The target is the glutamine amidotransferase type-1 domain of GMP synthase (glutamine-hydrolyzing) from Synechococcus sp., and the binder is a nanobody. All structures and binding effects here are computed, and none has been tested by experiment.

Target sequence: MLIILDFGSQYSELIARRIRETQVYSEVLSYRTTADQIRQLSPKGIILSGGPNSVYDDYAPVCDPEIWNLGIPVLGVCYGMQLMVQQLGGQVDRAERGEYGKAALVIDDPTDLLTNVEPGSTMWMSHGDSVKTMPEGFELLAHTDNTPCAAIADHQRKFYGVQFHPEVVHSVHGMALIRNFVYHICDCEPT

Starting nanobody: EVQLVESGGGVVQPGGSLRLSCAASGSISNALMLAWYRQAPGKQRELVALIADNGYTKSADSVKGRFTISRVNAKDTVYLQMNSLRPEDTALYYCYMFTIASAEAYEYWGQGTLVTVSS

Modelled complex:
């Protein structure tokens, strides 16, 4: 099973739907769900949804920082990527240029998460903040003209972040990325 | 299905102003993005201005400081205030809405309203 932590994004329902299309069981849970509660569920992966907040605001929703120590693969989407970056020692700032709508993805590492995602694929963007500094252990997977860190990974811990929304049909090959995370990174099997 | 109907286009002198309106047949309150695009003859459609669901607005560099997007949710209407118009602003202007409903994403386009800036 996969767990989706909800940070208040209108995209969260669509994430859950895309995971259901992989024929893998998932549950949408509050971002307040503790690492101990997650451990008891024994999920094969965790997805952090997008959200309308900025991670540097005092009242921004945050996840239990002990989730990073569970040994479970994590995919952060939009706000979820930015929260991952901030909690692991990177930096997120207001982007000089936000990116909204369709943007062409330049692939820097075509393996793992981005297997079968063609260079130049259009991705749906919806963000005013951007990752400025990746945490230690992270590598760049992809960028756009306006978003230097569009996809990042810590391959050792299996932590992945994407600034775009693979769950929307307007993100070309978004389902390939989702299947890579679910089947190959999380080692889930369809039922 | 949501319909978008633009109005307010016309012929105007350089330096003039126009206000475009886009009436939606459904609620715009939950739209993730509302925008104006334009297409000049022989050119690709380009983004002019957008307003995101969190209230963030952005304008293309070519119109920054001259054009302002706004929305009035109670009227289900999006506006584009165009000031200091130039001949290069001549184009067909399209209203655009992106939304998620029933766990699916939708794009809606208007038919466009023509703006001509000529001396």
């Amino acid at each position: 099973m996969l767990i989706i932590l909800d940070f208040g994004s209108q995209y969260s329902e669509l994430i859950a739907r895309r995971i259901r299309e992989t024929q893998v069981y998932s549950e949408v849970l509050s971002y307040r769900t503790t690492a101990d509660q997650i451990r008891q569920l024994s999920p094969k992966g965790i997805i952090l949804s997008g959200g309308p907040n900025s991670v540097y605001d005092d009242y921004a929703p945050v996840c239990d920082p002990e989730i990073w120590n569970l040994g479970i693969p994590v995919l952060g989407v939009c706000y979820g990527m930015q929260l991952m970056v901030q909690q692991l020692g990177g930096q997120v700032d207001r982007a000089e240029r936000g990116e909204y709508g369709k943007a062409a993805l330049v692939i820097d590492d075509p393996t793992d998460l981005l297997t079968n995602v063609e260079p130049g694929s259009t991705m749906w963007m919806s963000h005013g903040d951007s990752v400025k500094t990746m945490p230690e252990g992270f590598e760049l997977l992809a960028h756009t003209d306006n978003t230097p860190c569009a996809a990042i990974a810590d391959h050792q811990r299996k932590f992945y972040g994407v600034q775009f929304h693979p769950e929307v049909v307007h993100s070309v090959h978004g389902m390939a990325l989702i299947r890579n995370f679910v089947y190959h990174i999380c080692d889930c099997e369809p039922t | 299905e949501v319909q978008l109907v633009e109005s307010g286009g016309g012929v105007v002198q350089p330096g003039g102003s126009l206000r475009l309106s886009c009436a939606a047949s459904g609620s715009i309150s939950n739209a993730l993005m509302l925008a104006w695009y334009r297409q000049a003859p022989g050119k690709q459609r380009e983004l002019v201005a957008l307003i995101a669901d969190n209230g963030y607005t952005k304008s293309a560099d070519s119109v920054k400081g001259r054009f302002t997007i706004s929305r009035v949710n109670a009227k289900d209407t999006v506006y584009l205030q165009m000031n200091s118009l130039r001949p290069e602003d001549t184009a067909l202007y399209y209203c655009y809405m992106f939304t998620i409903a029933s766990a699916e994403a939708y794009e809606y386009w208007g038919q466009g309203t023509l703006v001509t800036v000529s001396s």

Numbering runs sequentially along each chain. The nanobody's CDR1 rests on the target's Gln10, Tyr11, Tyr100 and Trp124, while CDR2 gathers around target Tyr100. CDR3 reaches Trp124, Val168, His170 and the helical stretch from Tyr11 to Arg18, and forms salt bridges to target Arg18 and Lys102. Each round alters the parent, the best design so far.

Round 1 makes D53E and Y56W in CDR2, where Asp53 grazes target Gln10 and Tyr56 lies against target Tyr100. What outcome would you anticipate?

Result: A predicted improvement, and this becomes the parent. Glu53 brushes target Ser9, Gln10 and Tyr11, while Trp56 settles on target Arg94, Gly128 and Asp129. Binder Lys58 now leans on target Tyr100. Longer reach may help, but neither change can be credited alone.

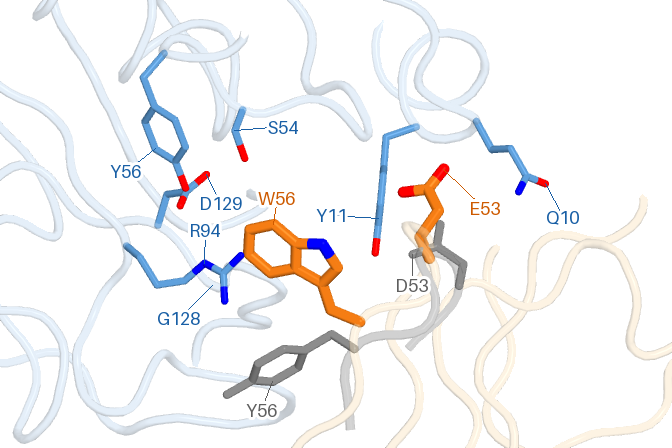
Y56W and D53E near target Gln10, Tyr11, Arg94, Gly128 and Asp129, with old side chains gray, new ones orange and target residues blue. In every panel, a dashed line is a polar contact in that particular model; the text goes by what most predictions agree on, which may be fewer bonds.

Round 2 pairs W56R with A101T. Trp56 covers target Arg94, Gly128 and Asp129, while Ala101 in CDR3 has no steady partner. Does this favor or disfavor binding?

Result: It favors predicted binding, and both changes carry forward. Arg56 only skims target Gly128, and Thr101 skims target Leu14. Binder Glu104 gains contact with target Val169 but loses a salt bridge to Arg17. Arginine may suit the nearby acidic Asp129, though these light contacts hardly explain the gain.

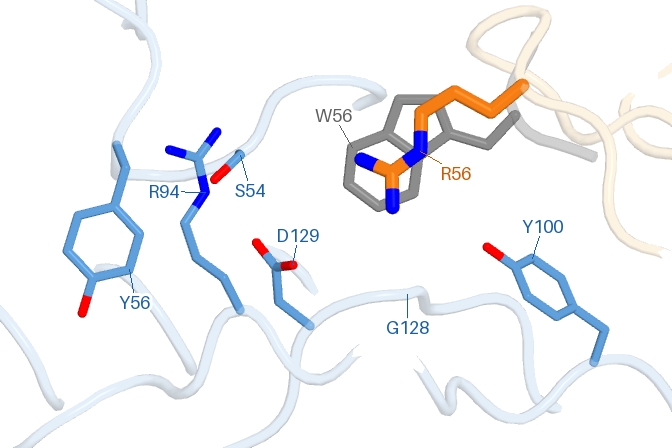
W56R near target Arg94, Gly128 and Asp129.

Round 3 tries L32Y and Y96W. Leu32 in CDR1 sits on target Gln10 and Tyr11, and Tyr96 in CDR3 on target Trp124. Does this damage binding?

Result: It does; predicted binding suffers badly, and the parent stays. The model finds no reliable placement for the binder. Both side chains grow, so crowding at either site is plausible.

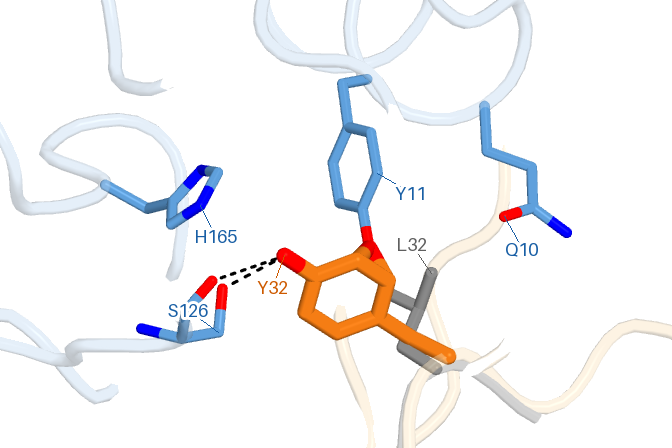
L32Y near target Gln10, Tyr11 and Ser126.

Round 4 makes E104Y and E107Q in CDR3. Glu104 pairs with target Arg18 and touches Val169; Glu107 pairs with target Lys102 and touches His170. Is this variant worth synthesizing for tighter binding?

Result: No, it is predicted to bind far worse and is set aside. No dependable pose emerges. Removing both negative charges opposite basic target residues is a likely cause, though their shares cannot be separated.

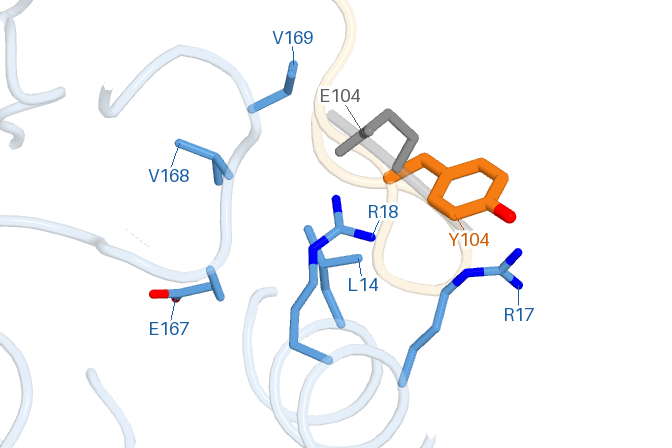
E104Y laid onto the parent's pose, near target Arg17, Arg18 and Val169.

Round 5 combines M33N and S102R. Met33 in CDR1 packs against target Tyr100 and Trp124, while Ser102 in CDR3 grazes target Glu13, Leu14 and Arg17. Gain, loss, or wash?

Result: A large predicted loss, so neither is kept. Arg102 reaches target Glu13, but Asn33 only brushes the two aromatic rings and Ser126. Short, polar asparagine probably covers those rings poorly, and Arg102 may add its own cost.

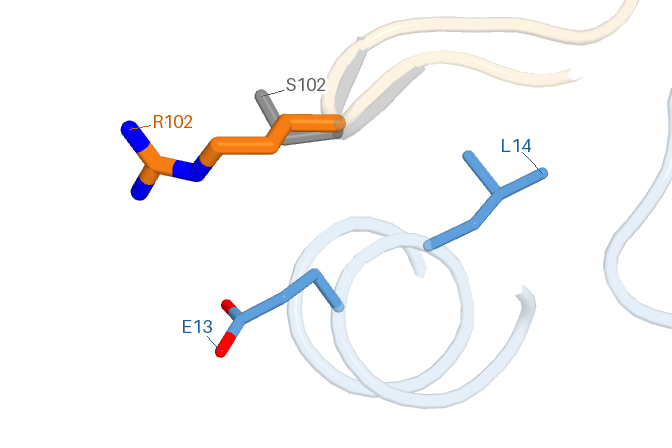
S102R near target Glu13 and Leu14.

Round 6 tests E53Q alone. Glu53 in the parent rests on target Pro52. What would you expect from removing its charge?

Result: A predicted decline, and Glu53 stays. Gln53 keeps that contact and hydrogen-bonds to target Gln10 and Tyr11, while binder Leu32 loses Gln10. The charge may matter, or the neighbors may shift unfavorably. Extra hydrogen bonds do not guarantee a better design.

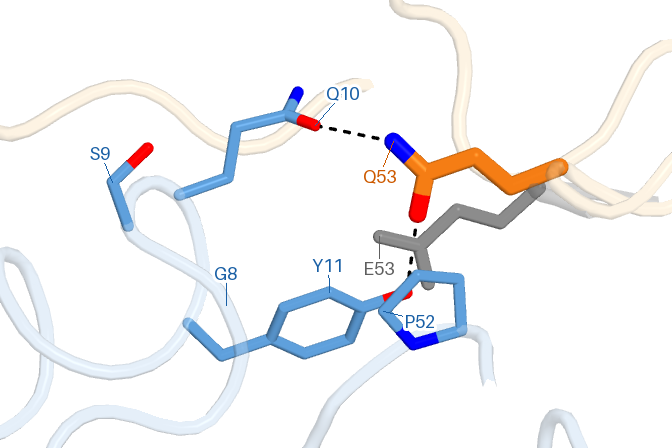
E53Q near target Gln10, Tyr11 and Pro52.

Round 7 makes A103S in CDR3, where the backbone of Ala103 hydrogen-bonds to target Arg17. Does the change favor or disfavor binding?

Result: It does neither appreciably in the prediction, and the parent stands. Ser103 keeps the bond and also packs against Arg17. A backbone bond needs no particular side chain, which probably explains the tolerance.

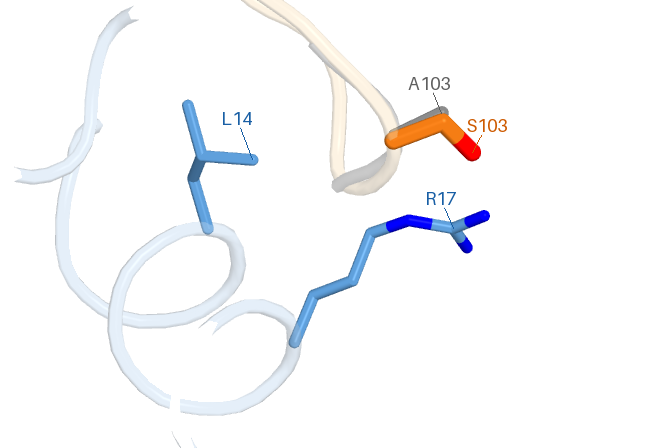
A103S near target Leu14 and Arg17.

Round 8 introduces R56H and E107H. Arg56 skims target Gly128, and Glu107 meets target Lys102 and His170. Does binding suffer?

Result: It does, severely, by prediction, and both are dropped. The binder cannot be placed with confidence. Histidine is mostly neutral and would reproduce neither charge, but either change could be responsible.

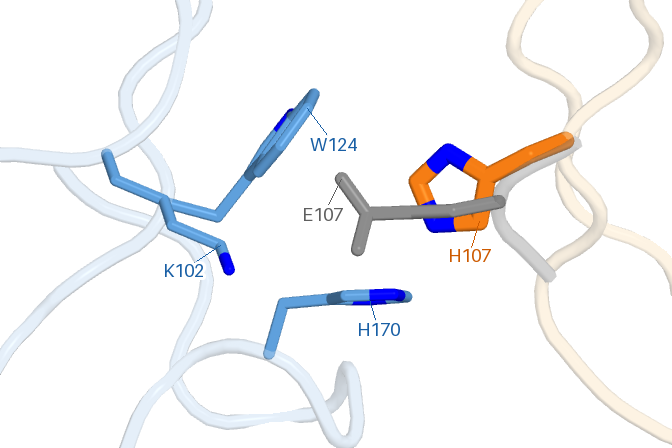
E107H near target Lys102, Trp124 and His170.

Round 9 tries A52V in CDR2, where Ala52 touches target Tyr100. Is it worth making for tighter binding?

Result: Probably not; predicted binding looks about unchanged, so Ala52 remains. Val52 meets the same ring, and binder Lys58 gains a hydrogen bond to the backbone of target Gly98. The extra bulk seems to fit without adding much.

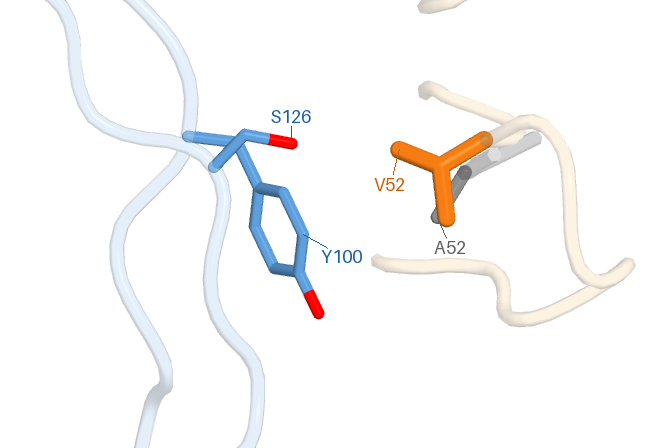
A52V near target Tyr100 and Ser126.

Round 10 joins E53G to S102R. Glu53 rests on target Pro52, and Ser102 lightly touches target Glu13, Leu14 and Arg17. Gain, loss, or wash?

Result: A large predicted loss, leaving the parent in place. Gly53 makes no lasting contact, and Arg102 merely grazes target Arg17. Lost packing and the approach of like charges could both contribute.

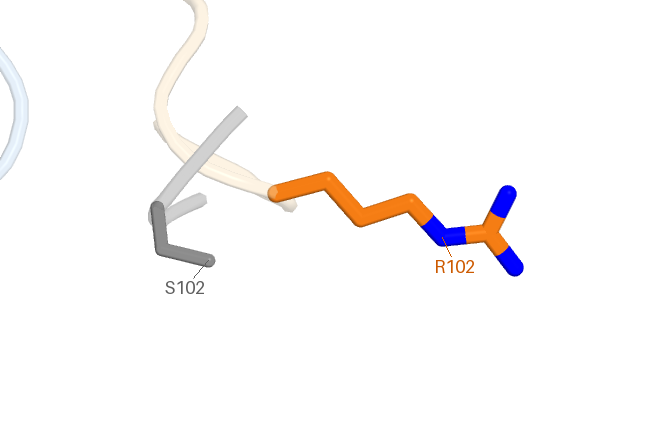
S102R with the parent laid onto the new pose, and no target residue close enough to draw.

Round 11 combines S102R with A105H. Ser102 borders target Glu13, Leu14 and Arg17, while Ala105, also in CDR3, sits against target Val168. What outcome would you anticipate?

Result: A steep predicted decline, and neither is adopted. No trustworthy pose is found, perhaps because histidine crowds Val168. Arg102 has now fared badly with three different companions, which casts suspicion on it without isolating it.

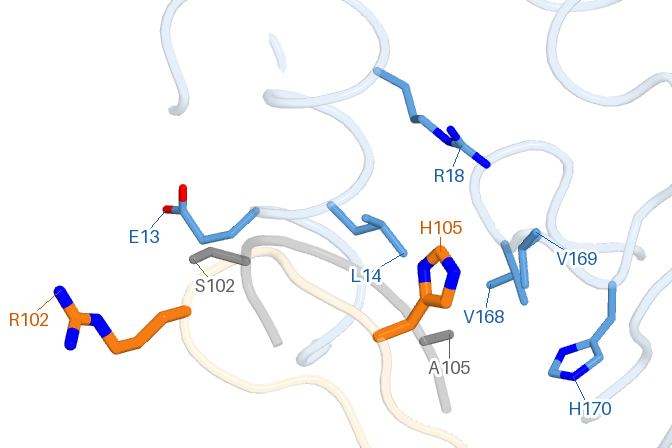
A105H and S102R near target Glu13, Leu14, Val168 and His170.

Round 12 makes only F98L. Phe98 in CDR3 packs against target Trp124 and His170. Does leucine favor or disfavor binding?

Result: It strongly disfavors predicted binding, so Phe98 stays. The model no longer settles on a pose. Leucine is hydrophobic too, so the target's rings probably need a broad, flat partner here.

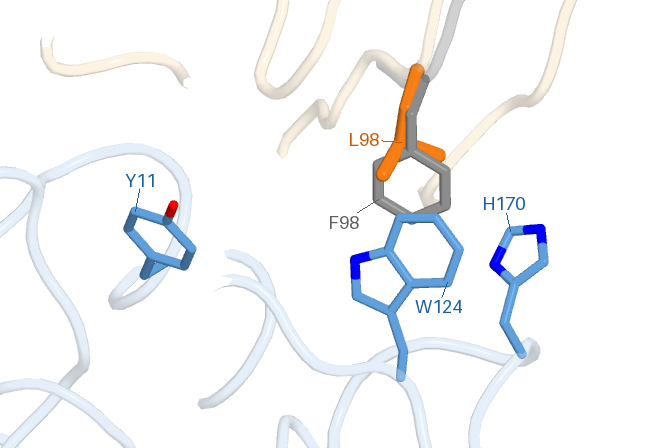
F98L near target Tyr11, Trp124 and His170.

Round 13 pairs F98L with A105V. Phe98 contacts target Trp124 and His170, and Ala105 contacts target Val168. Does the combination damage binding?

Result: It does; predicted binding is far below the parent's, and the pair is discarded. Leu98 retains only Trp124, while Val105 touches Val168 and His170. Binder Ala103 loses its bond to target Arg17, and binder Glu107 its salt bridge. Valine apparently cannot make up for the missing ring.

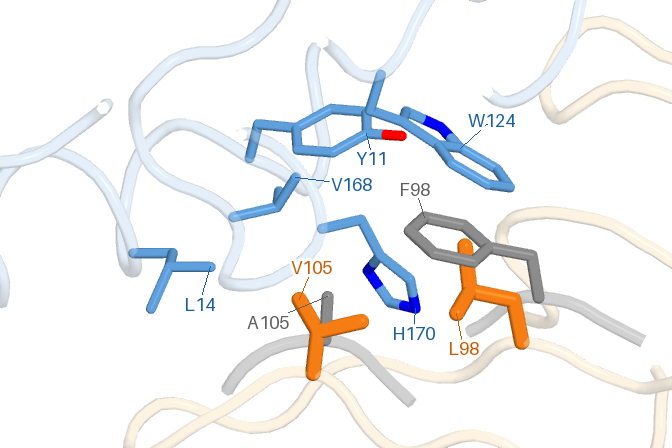
A105V and F98L near target Trp124, Val168 and His170.

Round 14 makes L50A and E53Y in CDR2. Leu50 lies on target Tyr100, and Glu53 on target Pro52. Is this one worth synthesizing?

Result: No, it is predicted to bind worse, and the parent holds. Both new residues keep those partners, but binder Asn30 and Leu32 lose their hold on target Gln10. Thinner cover for Tyr100 or the loss of glutamate's charge may be responsible.

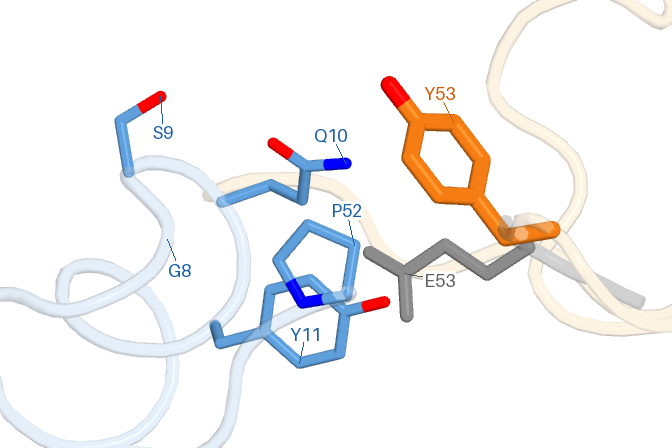
E53Y near target Gln10, Tyr11 and Pro52.

Round 15 tests F98W alone, replacing the ring that meets target Trp124 and His170. Gain, loss, or wash?

Result: A predicted gain, and this becomes the parent. Trp98 keeps both partners, reaches target Ser126 and hydrogen-bonds to His170. Binder Glu107 trades its salt bridge to target Lys102 for contact with Trp124, so that bridge appears dispensable here. Tryptophan's wider ring and hydrogen-bond donor likely suit this site, consistent with leucine's poor showing.

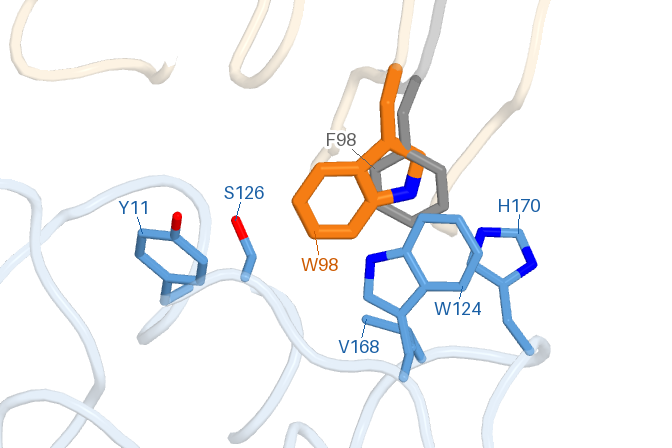
F98W near target Trp124, Ser126 and His170.

Round 16 tries N30M and S102N. Asn30 in CDR1 grazes target Gln10, and Ser102 grazes target Glu13, Leu14 and Arg17. What would you anticipate?

Result: A large predicted decline, so the parent is retained. Met30 packs on Gln10 and bonds to it through the backbone, while Asn102 only brushes Arg17. Binder Trp98 loses target Ser126, and binder Glu104 loses target Val169. Enlarging residue 102 may displace CDR3, though Met30 could share the blame.

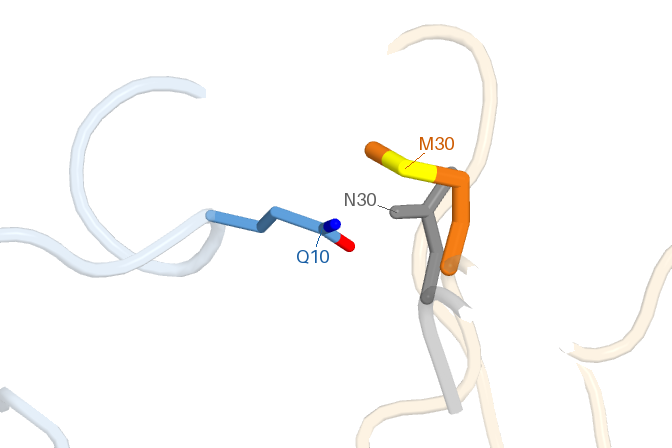
N30M near target Gln10.

The best design overall comes from round 15 and carries D53E, Y56R, F98W and A101T. It is predicted to bind far better than the start, with a confidently modeled interface.

Final nanobody: EVQLVESGGGVVQPGGSLRLSCAASGSISNALMLAWYRQAPGKQRELVALIAENGRTKSADSVKGRFTISRVNAKDTVYLQMNSLRPEDTALYYCYMWTITSAEAYEYWGQGTLVTVSS

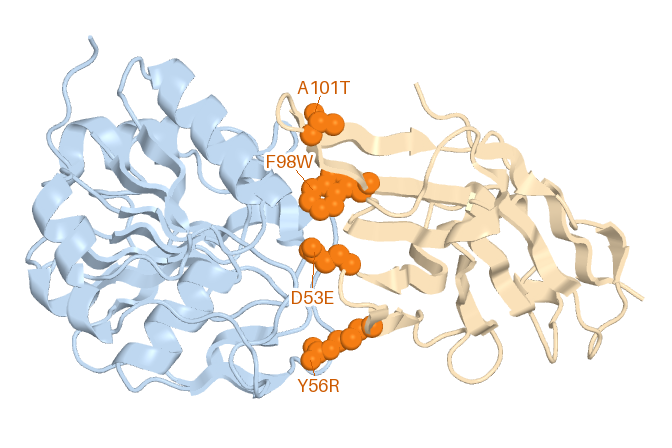
The final complex, with the target pale blue, the binder pale orange and side chains that differ from the start as orange spheres.

The predictions favor a large aromatic at binder position 98, ideally tryptophan, against target Trp124, Ser126 and His170. Around it, they keep hydrophobic side chains: Leu32 and Ile100 on target Gln10 and Tyr11, Met33 and Leu50 on target Tyr100, and Ala105 on target Val168 and His170.

Polar contacts complete the modeled interface. Binder Glu53 hydrogen-bonds to target Tyr11 and packs on Pro52. Binder Arg56 pairs with target Asp129 and hydrogen-bonds to Ser54 and Tyr56, despite the like charge of nearby Arg94. Binder Lys58 and Asp61 engage target Arg97, and binder Glu104 pairs with target Arg18. Binder positions 52 and 103 tolerate the small substitutions tried, without benefit.

The clearest things to avoid, by prediction, are leucine at binder position 98 and glutamine at 53. Enlarging Ser102 or Ala105, replacing Glu104 or Glu107, and changing Leu32, Met33, Leu50 or Tyr96 also look risky, although that evidence comes only from paired changes.